A histidine sits on a helix of the target, an ant venom allergen Sol i 2/4 domain-containing protein from Formicinae, with leucines, a cysteine and several charged residues nearby. The binder is an antibody Fv directed at this patch.

Target sequence: MKNLLLVACLLTISFASDPAKVKKFYDSIDTCVQELHTPGVPKKSPLNIEQYTPDIVLCSLHKHDMIDEQGLIIKEKLFENFDNIISDETKLRQAKEIISMCIEQAYQSPVSNYEKTMAVINCGTRVIDLFEKPQ

Starting Fv: VH: DVQLVESGGGLVQPGGSRKLSCAASGFLIVLRSNHWVRQAPEKGLEWVAYIGKYADGKYYADTVKGRFTISRDNPKNTLFLQMTSLRSEDTAMYYCARSAKRNGKDLNYMQVWGAGTTVTVSS VL: DIQLTQSPASLAVSLGQRVTISCRASESLSDSDGNLLQWYQQKPGQPPKLLIYAASNLNSGVPARFSGSGSGTDFSLNIHPVEEDDIAMYFCQQSKHNTVTFGGGTKLEIK

Computed backbone of the complex, before any changes:
């Protein structure tokens, strides 16, 4: 009885986000926006997900070492990052489920690793809506 | 294993055109900076062109500016050199090379090289 | 463009001797990022191979008998002791400008 209550309490504990890692994510997006910026075009905001092109997301994943030597997303590293930047347990589970489905879907096609990675990015960019915002 | 394989060389007449390819394996070519370097028979190395990672810039040697275009096809993981208005002095072995990387930054020197492909411009 | 002048153009030495190859730049290759000069080895029938970066740093896997030195406009590649495997062309290369340039090359032979 007492051990069952302890397990139940642990299962309902939401993970707190790490503000430094949240900031690191958005700083990497800003860096990628600057690297990809076309002179004469208004600069994209790292806080506006609708302005995230697939190339910006690829750049950010690459800077976080989430792309392997073969050009594929390293799911375990991506999920580890989610653990630090999503505090709500329901949102965390949802983000991981979406990415897992995107990977499964993309890897069924006989396309290049670049196309697989870009398909995962296009399918899964909406999970960024689940991230904590910087303070 | 990281590898660069050039192709598309051969004999071409002066004034002609030719497109060289460099197939990359072991990495995504869009994530790195890449170069073309050539070597005329019994001569030294001459840098030809550069393309930066992502949408970064393109740079050319003065000897080829306006005649050669560097590009890439990201789905095919392939770098290209489109050559036009070819001259006899363009006869060379053409190497594809990937920039070195230090502290996450691509640098302007070449760590990985292909075996090269030969272009001969002759009547 | 930055011009790089290598000397000598060719040399032949006995095994075990010391070789010094010079590279002189038309302008300083030193800045806040260090000395922006590289050395490459090219063996017959092979593509170039990076030996030394930033004037004095050995690339991974390069034997310690290779060393580089210099700053500003004057740089040197040193090989000691010379081994038969060192028969090659040697090129310096500047990375200060986006328009990369190479030296004319130095041919090393064994007597």
């Amino acid at each position: 009885m007492k051990n069952l209550l302890l397990v139940a309490c642990l299962l309902t504990i939401s993970f707190a986000s790490d503000p430094a890692k949240v900031k690191k994510f958005y700083d990497s997006i800003d860096t990628c926006v600057q690297e990809l910026h076309t002179p004469g075009v208004p600069k994209k905001s790292p806080l506006n997900i609708e302005q995230y092109t697939p190339d910006i997301v690829l750049c950010s994943l690459h800077k976080h070492d989430m792309i392997d030597e073969q050009g594929l997303i390293i799911k375990e590293k991506l999920f580890e990052n989610f653990d630090n930047i999503i505090s709500d347990e329901t949102k965390l589970r949802q983000a991981k489920e979406i990415i897992s489905m995107c990977i499964e879907q993309a890897y069924q096609s006989p396309v290049s690793n670049y196309e697989k990675t870009m398909a995962v990015i296009n399918c899964g960019t909406r999970v960024i809506d689940l991230f904590e915002k910087p303070q | 294993d990281v590898q660069l394989v050039e192709s598309g060389g051969g004999l071409v007449q002066p004034g002609g055109s030719r497109k060289l390819s460099c197939a990359a394996s072991g990495f995504l070519i869009v994530l790195r900076s890449n170069h073309w370097v050539r070597q005329a028979p019994e001569k030294g190395l001459e840098w030809v062109a550069y393309i930066g990672k992502y949408a970064d810039g393109k740079y050319y040697a003065d000897t080829v500016k306006g005649r050669f275009t560097i590009s890439r096809d990201n789905p095919k993981n392939t770098l290209f050199l489109q050559m036009t208005s070819l001259r006899s002095e363009d006869t060379a072995m053409y190497y594809c090379a990937r920039s070195a990387k230090r502290n996450g930054k691509d640098l302007n020197y070449m760590q990985v090289w292909g075996a090269g492909t030969t272009v001969t411009v002759s009547s | 463009d930055i011009q790089l002048t290598q000397s000598p153009a060719s040399l032949a030495v006995s095994l075990g001797q010391r070789v010094t190859i010079s590279c002189r730049a038309s302008e300083s290759l030193s800045d806040s990022d260090g000395n922006l000069l590289q050395w490459y080895q090219q063996k017959p029938g092979q593509p170039p191979k990076l030996l030394i970066y930033a004037a004095s740093n050995l690339n991974s896997g390069v034997p310690a008998r290779f060393s580089g030195s210099g700053s500003g406009t004057d740089f040197s590649l040193n090989i000691h002791p010379v081994e038969e495997d060192d028969i090659a062309m040697y090129f310096c290369q500047q990375s200060k400008h986006n328009t990369v340039t190479f030296g004319g090359g130095t041919k090393l032979e064994i007597k």

Every structure and outcome here comes from prediction, so each effect on binding is a presumably reasonable guess and none is a measurement. The prefixes H: and L: mark the heavy and light chains, each numbered sequentially, and unprefixed residues belong to the target. Each variant is compared with the parent sequence, the best design up to that point.

At the start, H:Leu28, H:Val30 and the framework residues H:Asn74 and H:Pro75 gather around Tyr114. H:Leu31 and H:Tyr54 meet the histidine, His62.

## Alanine at H:28

Q: In CDR-H1, H:Leu28 rests against Gly71 and Tyr114. What does alanine in its place do?

A: The variant outperforms the starting design by a wide margin in silico and becomes the parent sequence. H:Ala28 makes a backbone-to-backbone hydrogen bond with Glu69, while H:Val30 and H:Tyr54 gain contact with Leu58. The smaller side chain probably lets the loop settle closer to the target.

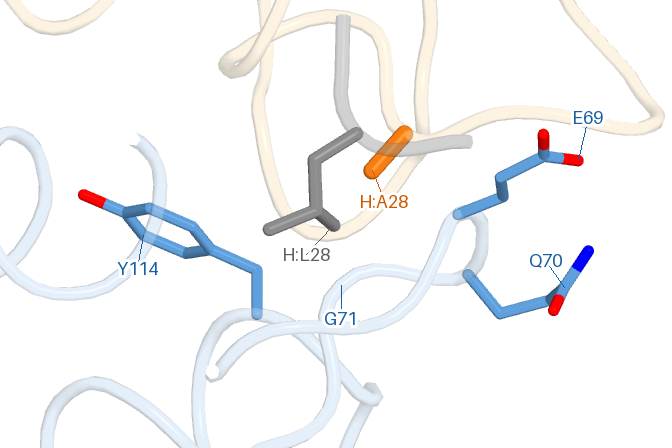
Alanine in place of H:Leu28 near Glu69, Gly71 and Tyr114, with the old side chain gray, the new one orange and target residues blue. These views use one predicted model apiece and draw its polar contacts as dashes; the description keeps to bonds found in a majority of the models.

## Valine at H:28

Q: H:Ala28 bonds to Glu69 through its backbone. How does valine fare there?

A: It is predicted to bind far worse, and the model finds no reliable placement for the Fv. Valine branches right beside the backbone, which may obstruct the close approach to Glu69.

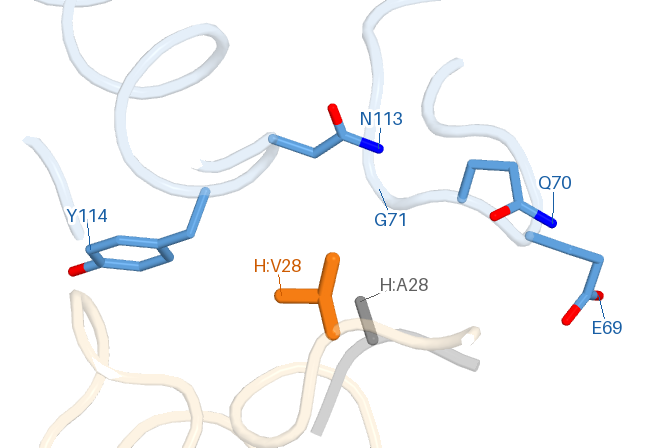
Valine in place of H:Ala28, with Glu69, Gln70, Gly71 and Tyr114.

## Arginine at H:53

Q: H:Lys53, in CDR-H2, has no lasting contact in the parent sequence. What follows from a swap to arginine?

A: The swap is expected to help and is carried forward. H:Arg53 forms a salt bridge with Glu35, and H:Tyr54 now touches that glutamate too. Arginine's longer reach and broad charged tip seem to outweigh its closeness to the positive Lys63.

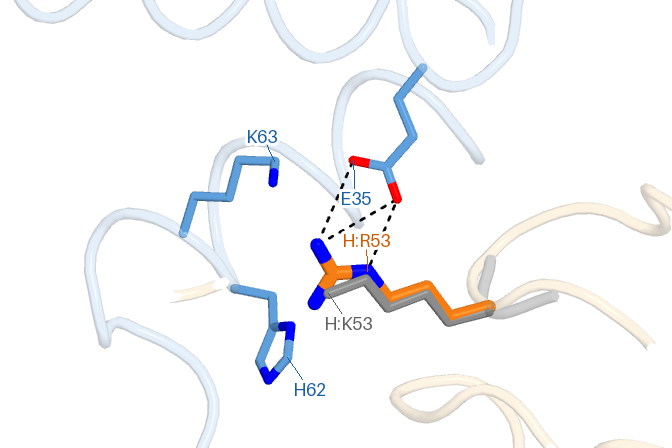
Arginine in place of H:Lys53, with Glu35, His62 and Lys63.

## Valine at H:31

Q: H:Leu31 nestles against Leu58, His62 and Ile67. What happens with valine in its place?

A: The complex is predicted to be greatly destabilized. H:Val31 lies against Glu69 instead. New contacts appear, including a salt bridge from H:Arg32 to Glu69, but H:Arg53 loses its bridge to Glu35 and H:Val30 leaves Leu58. Valine is probably too short for the leucine's hydrophobic niche, so the interface shifts.

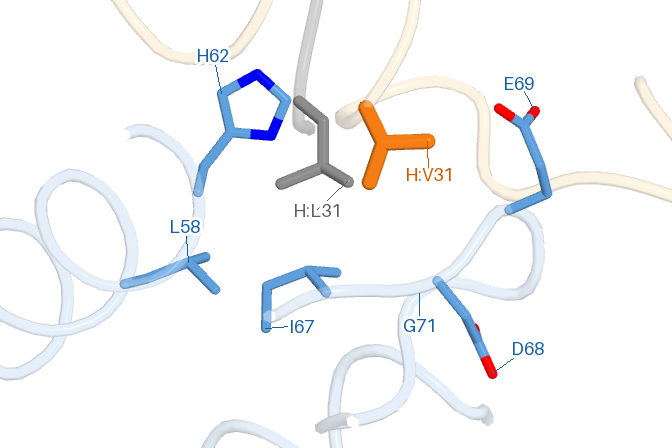
Valine in place of H:Leu31, with Leu58, His62, Ile67 and Glu69.

## Threonine at H:54

Q: H:Tyr54 lies against Glu35, Leu36, Leu58, Cys59 and His62, and hydrogen bonds to the histidine. What does threonine do here?

A: This variant underperforms badly in silico, leaving the binding arrangement uncertain. Threonine has a hydroxyl too, but presumably can neither cover the same surface nor reach His62.

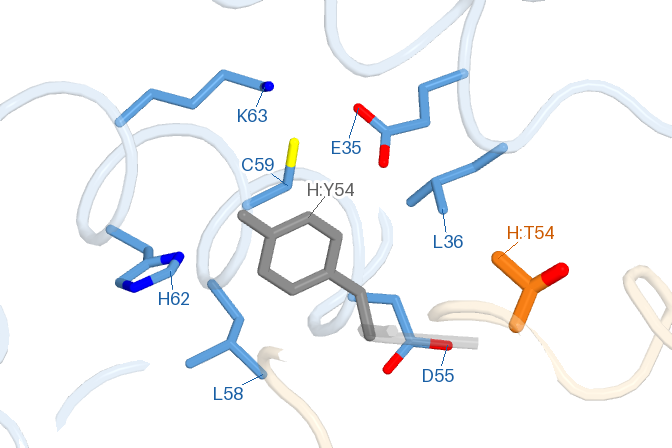
Threonine in place of H:Tyr54, laid onto the parent's pose, with Leu36, Leu58, Cys59 and His62.

## Aspartate at H:26

Q: The backbone of H:Gly26 hydrogen bonds to Gln70. How does aspartate in its place compare?

A: Predicted binding is about the same, so the parent sequence stays. The hydrogen bond persists, as might be expected of a contact that needs no side chain.

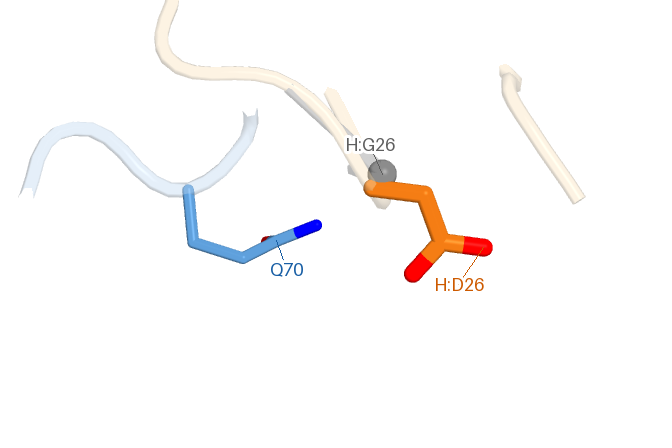
Aspartate in place of H:Gly26, beside Gln70.

## Serine at H:26, tryptophan at H:27

Q: H:Gly26 bonds to Gln70, and H:Phe27 only brushes Glu69 and Gln70. What comes of serine in place of the glycine and tryptophan in place of the phenylalanine?

A: Together they are expected to hurt severely, and no dependable complex emerges. Since position 26 accepts aspartate, the bulky tryptophan is the likelier cause, though neither swap is tested alone.

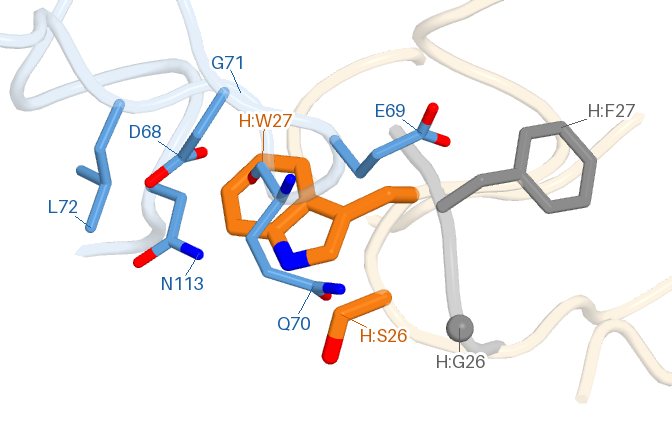
Serine in place of H:Gly26 and tryptophan in place of H:Phe27, laid onto the parent's pose, near Glu69, Gln70 and Gly71.

## Arginine at H:55

Q: H:Ala55 grazes Leu36 and Asp55. What is the effect of arginine there?

A: The variant runs level with the parent sequence in silico and is not kept. H:Arg55 forms a salt bridge with Asp55, leans on Leu36, and hydrogen bonds to Thr38 and the Leu36 backbone. These contacts do not explain the flat result, though the cost of immobilizing a flexible side chain may offset them.

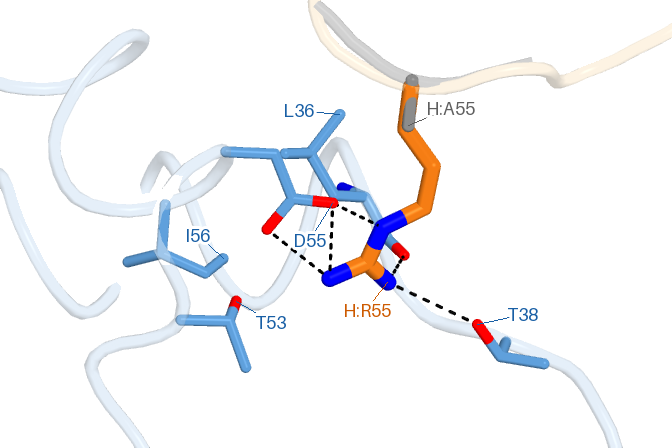
Arginine in place of H:Ala55, with Leu36, Thr38 and Asp55.

## Glycine at H:28

Q: H:Ala28 meets Glu69 backbone to backbone. What about glycine in its place?

A: Predicted binding is much worse, and the Fv cannot be positioned with any certainty. Glycine may leave the loop too flexible. Taken with leucine and valine, this suggests the position needs a side chain, but a minimal one.

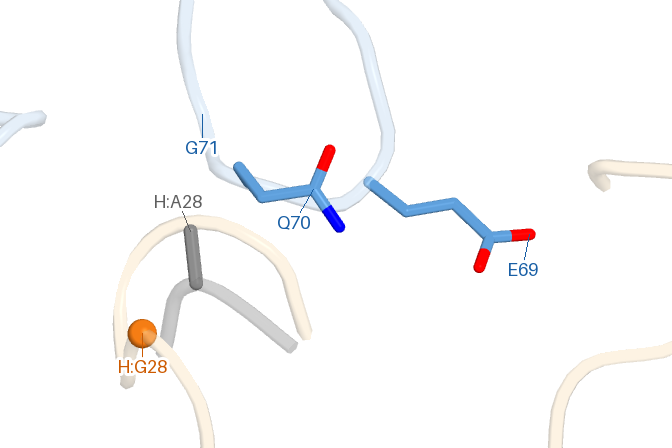
Glycine in place of H:Ala28, with Glu69, Gln70 and Gly71.

## Asparagine at H:27, aspartate at H:31

Q: H:Phe27 skims Glu69 and Gln70, while H:Leu31 contacts Leu58, His62 and Ile67. What happens with asparagine in place of the first and aspartate in place of the second?

A: The pair is predicted to destabilize the complex heavily, with no trustworthy pose. A charge among Leu58 and Ile67 is probably costly, and losing the phenylalanine may unsettle the loop. Their shares cannot be separated.

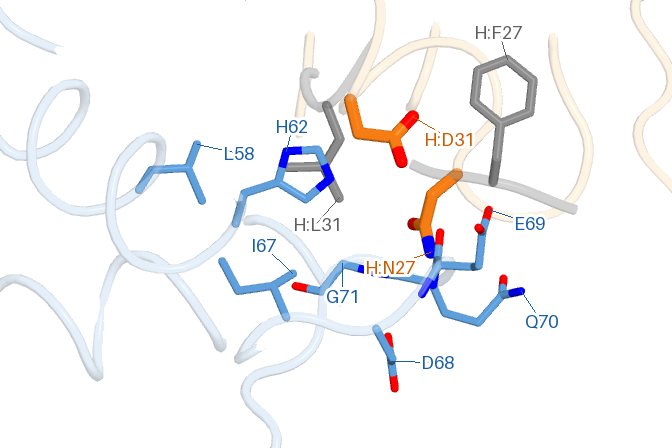
Asparagine in place of H:Phe27 and aspartate in place of H:Leu31, laid onto the parent's pose, with Leu58, His62, Ile67 and Glu69.

## Asparagine at H:101

Q: In CDR-H3, H:Lys101 makes only glancing contact with His62. How does asparagine fare?

A: It is expected neither to help nor to hurt, and the lysine stays. H:Asn101 has no consistent partner. Elsewhere H:Arg32 gains a salt bridge to Glu69 and H:Leu31 slips off Leu58. The lysine apparently contributes little in this parent sequence.

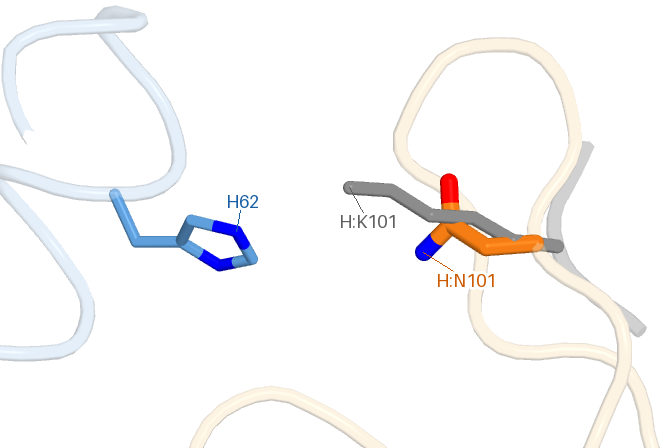
Asparagine in place of H:Lys101, near His62.

## Tyrosine at H:32, aspartate at H:102

Q: Neither H:Arg32 nor H:Arg102 holds a stable contact with the target. What follows from tyrosine in place of H:Arg32 and aspartate in place of H:Arg102?

A: The variant is predicted to bind better and becomes the parent sequence. H:Tyr32 hydrogen bonds to Glu69, while H:Asp102 finds no regular partner. H:Leu31 loses Leu58, and H:Asp106 comes near the like-charged Glu35. The new hydrogen bond is a plausible reason, but the reduced positive charge could also matter, and neither swap is isolated.

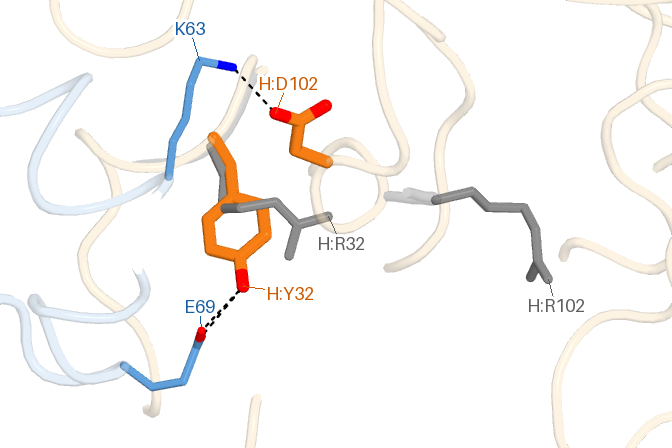
Tyrosine in place of H:Arg32 and aspartate in place of H:Arg102, with Lys63 and Glu69.

## Tyrosine at H:53

Q: H:Arg53 forms a salt bridge with Glu35 and lies near Lys63. What does tyrosine do in its place?

A: It underperforms by a large margin in silico. H:Tyr53 hydrogen bonds to Glu35, and H:Ala55 loses contact with Asp55. A neutral bond seems a poor substitute for the charge pair, and the rigid ring may displace the loop.

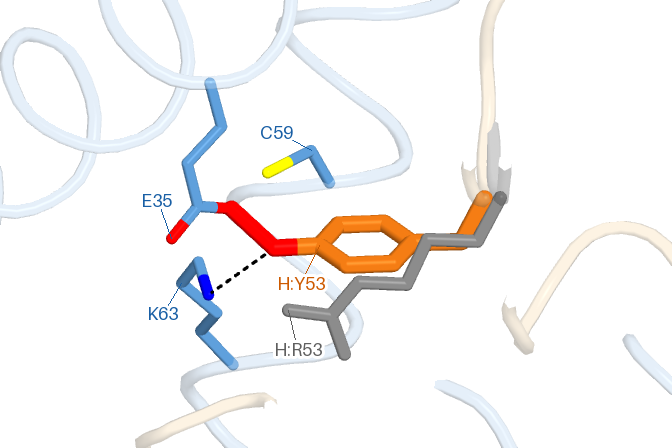
Tyrosine in place of H:Arg53, with Glu35, Cys59 and Lys63.

## Leucine at H:54

Q: H:Tyr54 covers Leu36, Leu58 and Cys59 and both touches and hydrogen bonds to His62. How does leucine compare?

A: The swap is expected to hurt greatly. H:Leu54 keeps Leu58 and Cys59 but misses Leu36 and His62, while H:Val30 leaves Leu58 and H:Ala55 leaves Asp55. Neither threonine's hydroxyl nor leucine's hydrophobic bulk suffices, which suggests the site needs tyrosine's combination of ring and hydroxyl.

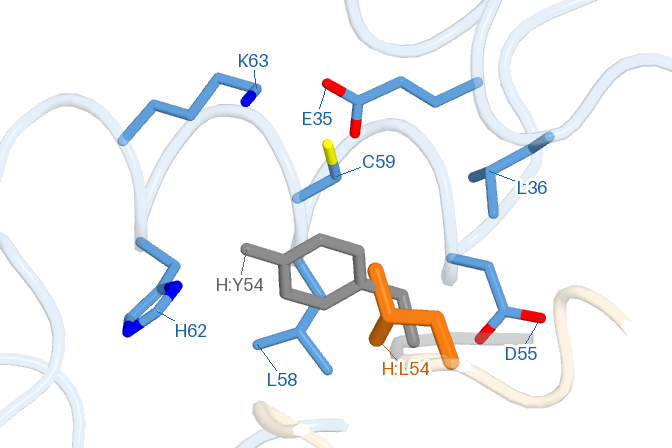
Leucine in place of H:Tyr54, with Leu36, Leu58, Cys59 and His62.

## Methionine at H:53

Q: H:Arg53 pairs with Glu35, close to Lys63. What is the effect of methionine there?

A: Predicted binding is worse. H:Met53 merely brushes Leu36, and the salt bridge is gone. Length without charge appears insufficient, although this flexible chain costs less than tyrosine. With lysine also behind arginine, both charge and reach seem to count.

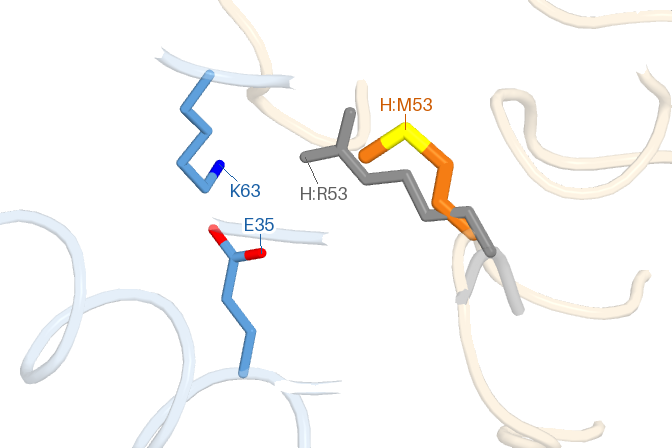
Methionine in place of H:Arg53, with Glu35 and Lys63.

## Histidine at H:32

Q: H:Tyr32 hydrogen bonds to Glu69. What happens with histidine in its place?

A: The two perform about equally in silico, and tyrosine is retained. H:His32 also bonds to Glu69, H:Asn103 gains a hydrogen bond to Asp65, and H:Asp106 is no longer close to Glu35. Either ring seems able to serve as a donor to Glu69.

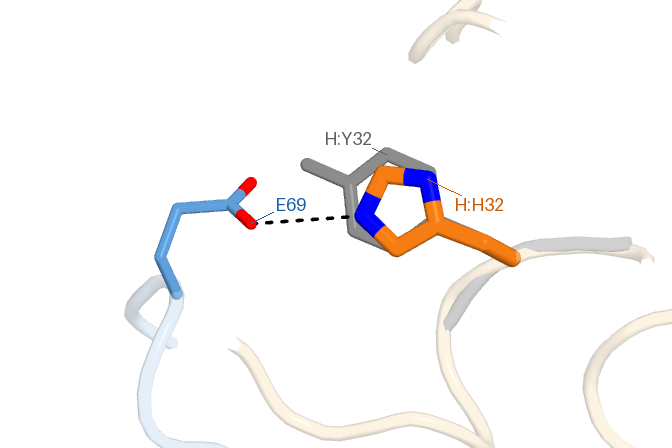
Histidine in place of H:Tyr32, beside Glu69.

## Arginine at H:57

Q: H:Gly57, in CDR-H2, has no persistent contact with the target. What does arginine do there?

A: Predicted binding is essentially unchanged, and the swap is not adopted. H:Arg57 forms a salt bridge with Glu35, hydrogen bonds to its backbone and lies against Leu36. The contacts do not account for the tie, though Glu35 already has a partner in H:Arg53.

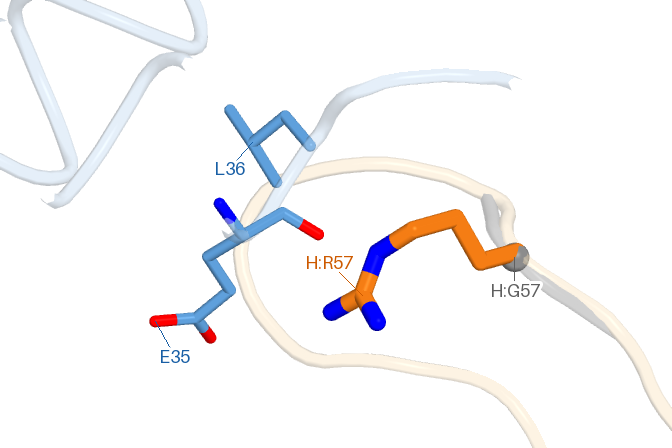
Arginine in place of H:Gly57, with Glu35 and Leu36.

## What the target wants

The best design carries H:Ala28, H:Tyr32, H:Arg53 and H:Asp102. It is predicted to bind far better than the starting Fv, and its interface is modelled with confidence.

Final Fv: VH: DVQLVESGGGLVQPGGSRKLSCAASGFAIVLYSNHWVRQAPEKGLEWVAYIGRYADGKYYADTVKGRFTISRDNPKNTLFLQMTSLRSEDTAMYYCARSAKDNGKDLNYMQVWGAGTTVTVSS VL: DIQLTQSPASLAVSLGQRVTISCRASESLSDSDGNLLQWYQQKPGQPPKLLIYAASNLNSGVPARFSGSGSGTDFSLNIHPVEEDDIAMYFCQQSKHNTVTFGGGTKLEIK

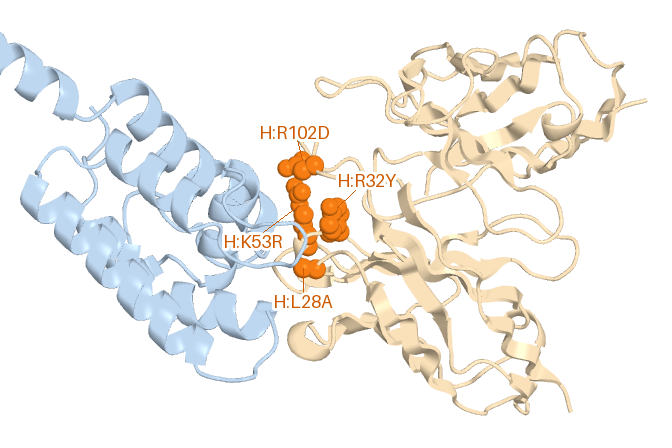
The whole final complex, with the target pale blue, the binder pale orange and side chains that differ from the start as orange spheres.

The predictions favor an interface carried by CDR-H1 and CDR-H2. At its center they want tyrosine at H:54, spanning Leu36, Leu58 and Cys59 and bonding to His62, and leucine at H:31 against His62 and Ile67. At H:28 they favor alanine, whose backbone meets Glu69. The flanking glutamates suit arginine at H:53 for Glu35 and a donor such as tyrosine or histidine at H:32 for Glu69, although tyrosine's benefit is seen only together with H:Asp102.

H:Val30, H:Asn74 and H:Pro75 surround Tyr114, but no variant tests them. H:Lys101 pairs with Glu69 in the final model, a contact that is also untested in this background.

The predictions argue against larger residues or glycine at H:28, smaller side chains at H:31 and H:54, and neutral ones at H:53. Changing H:Phe27 calls for caution, since both paired swaps involving it fare badly. Arginines at H:55 or H:57 add contacts without improving predicted binding, so preserving the central fit appears to matter more than adding bonds at the rim.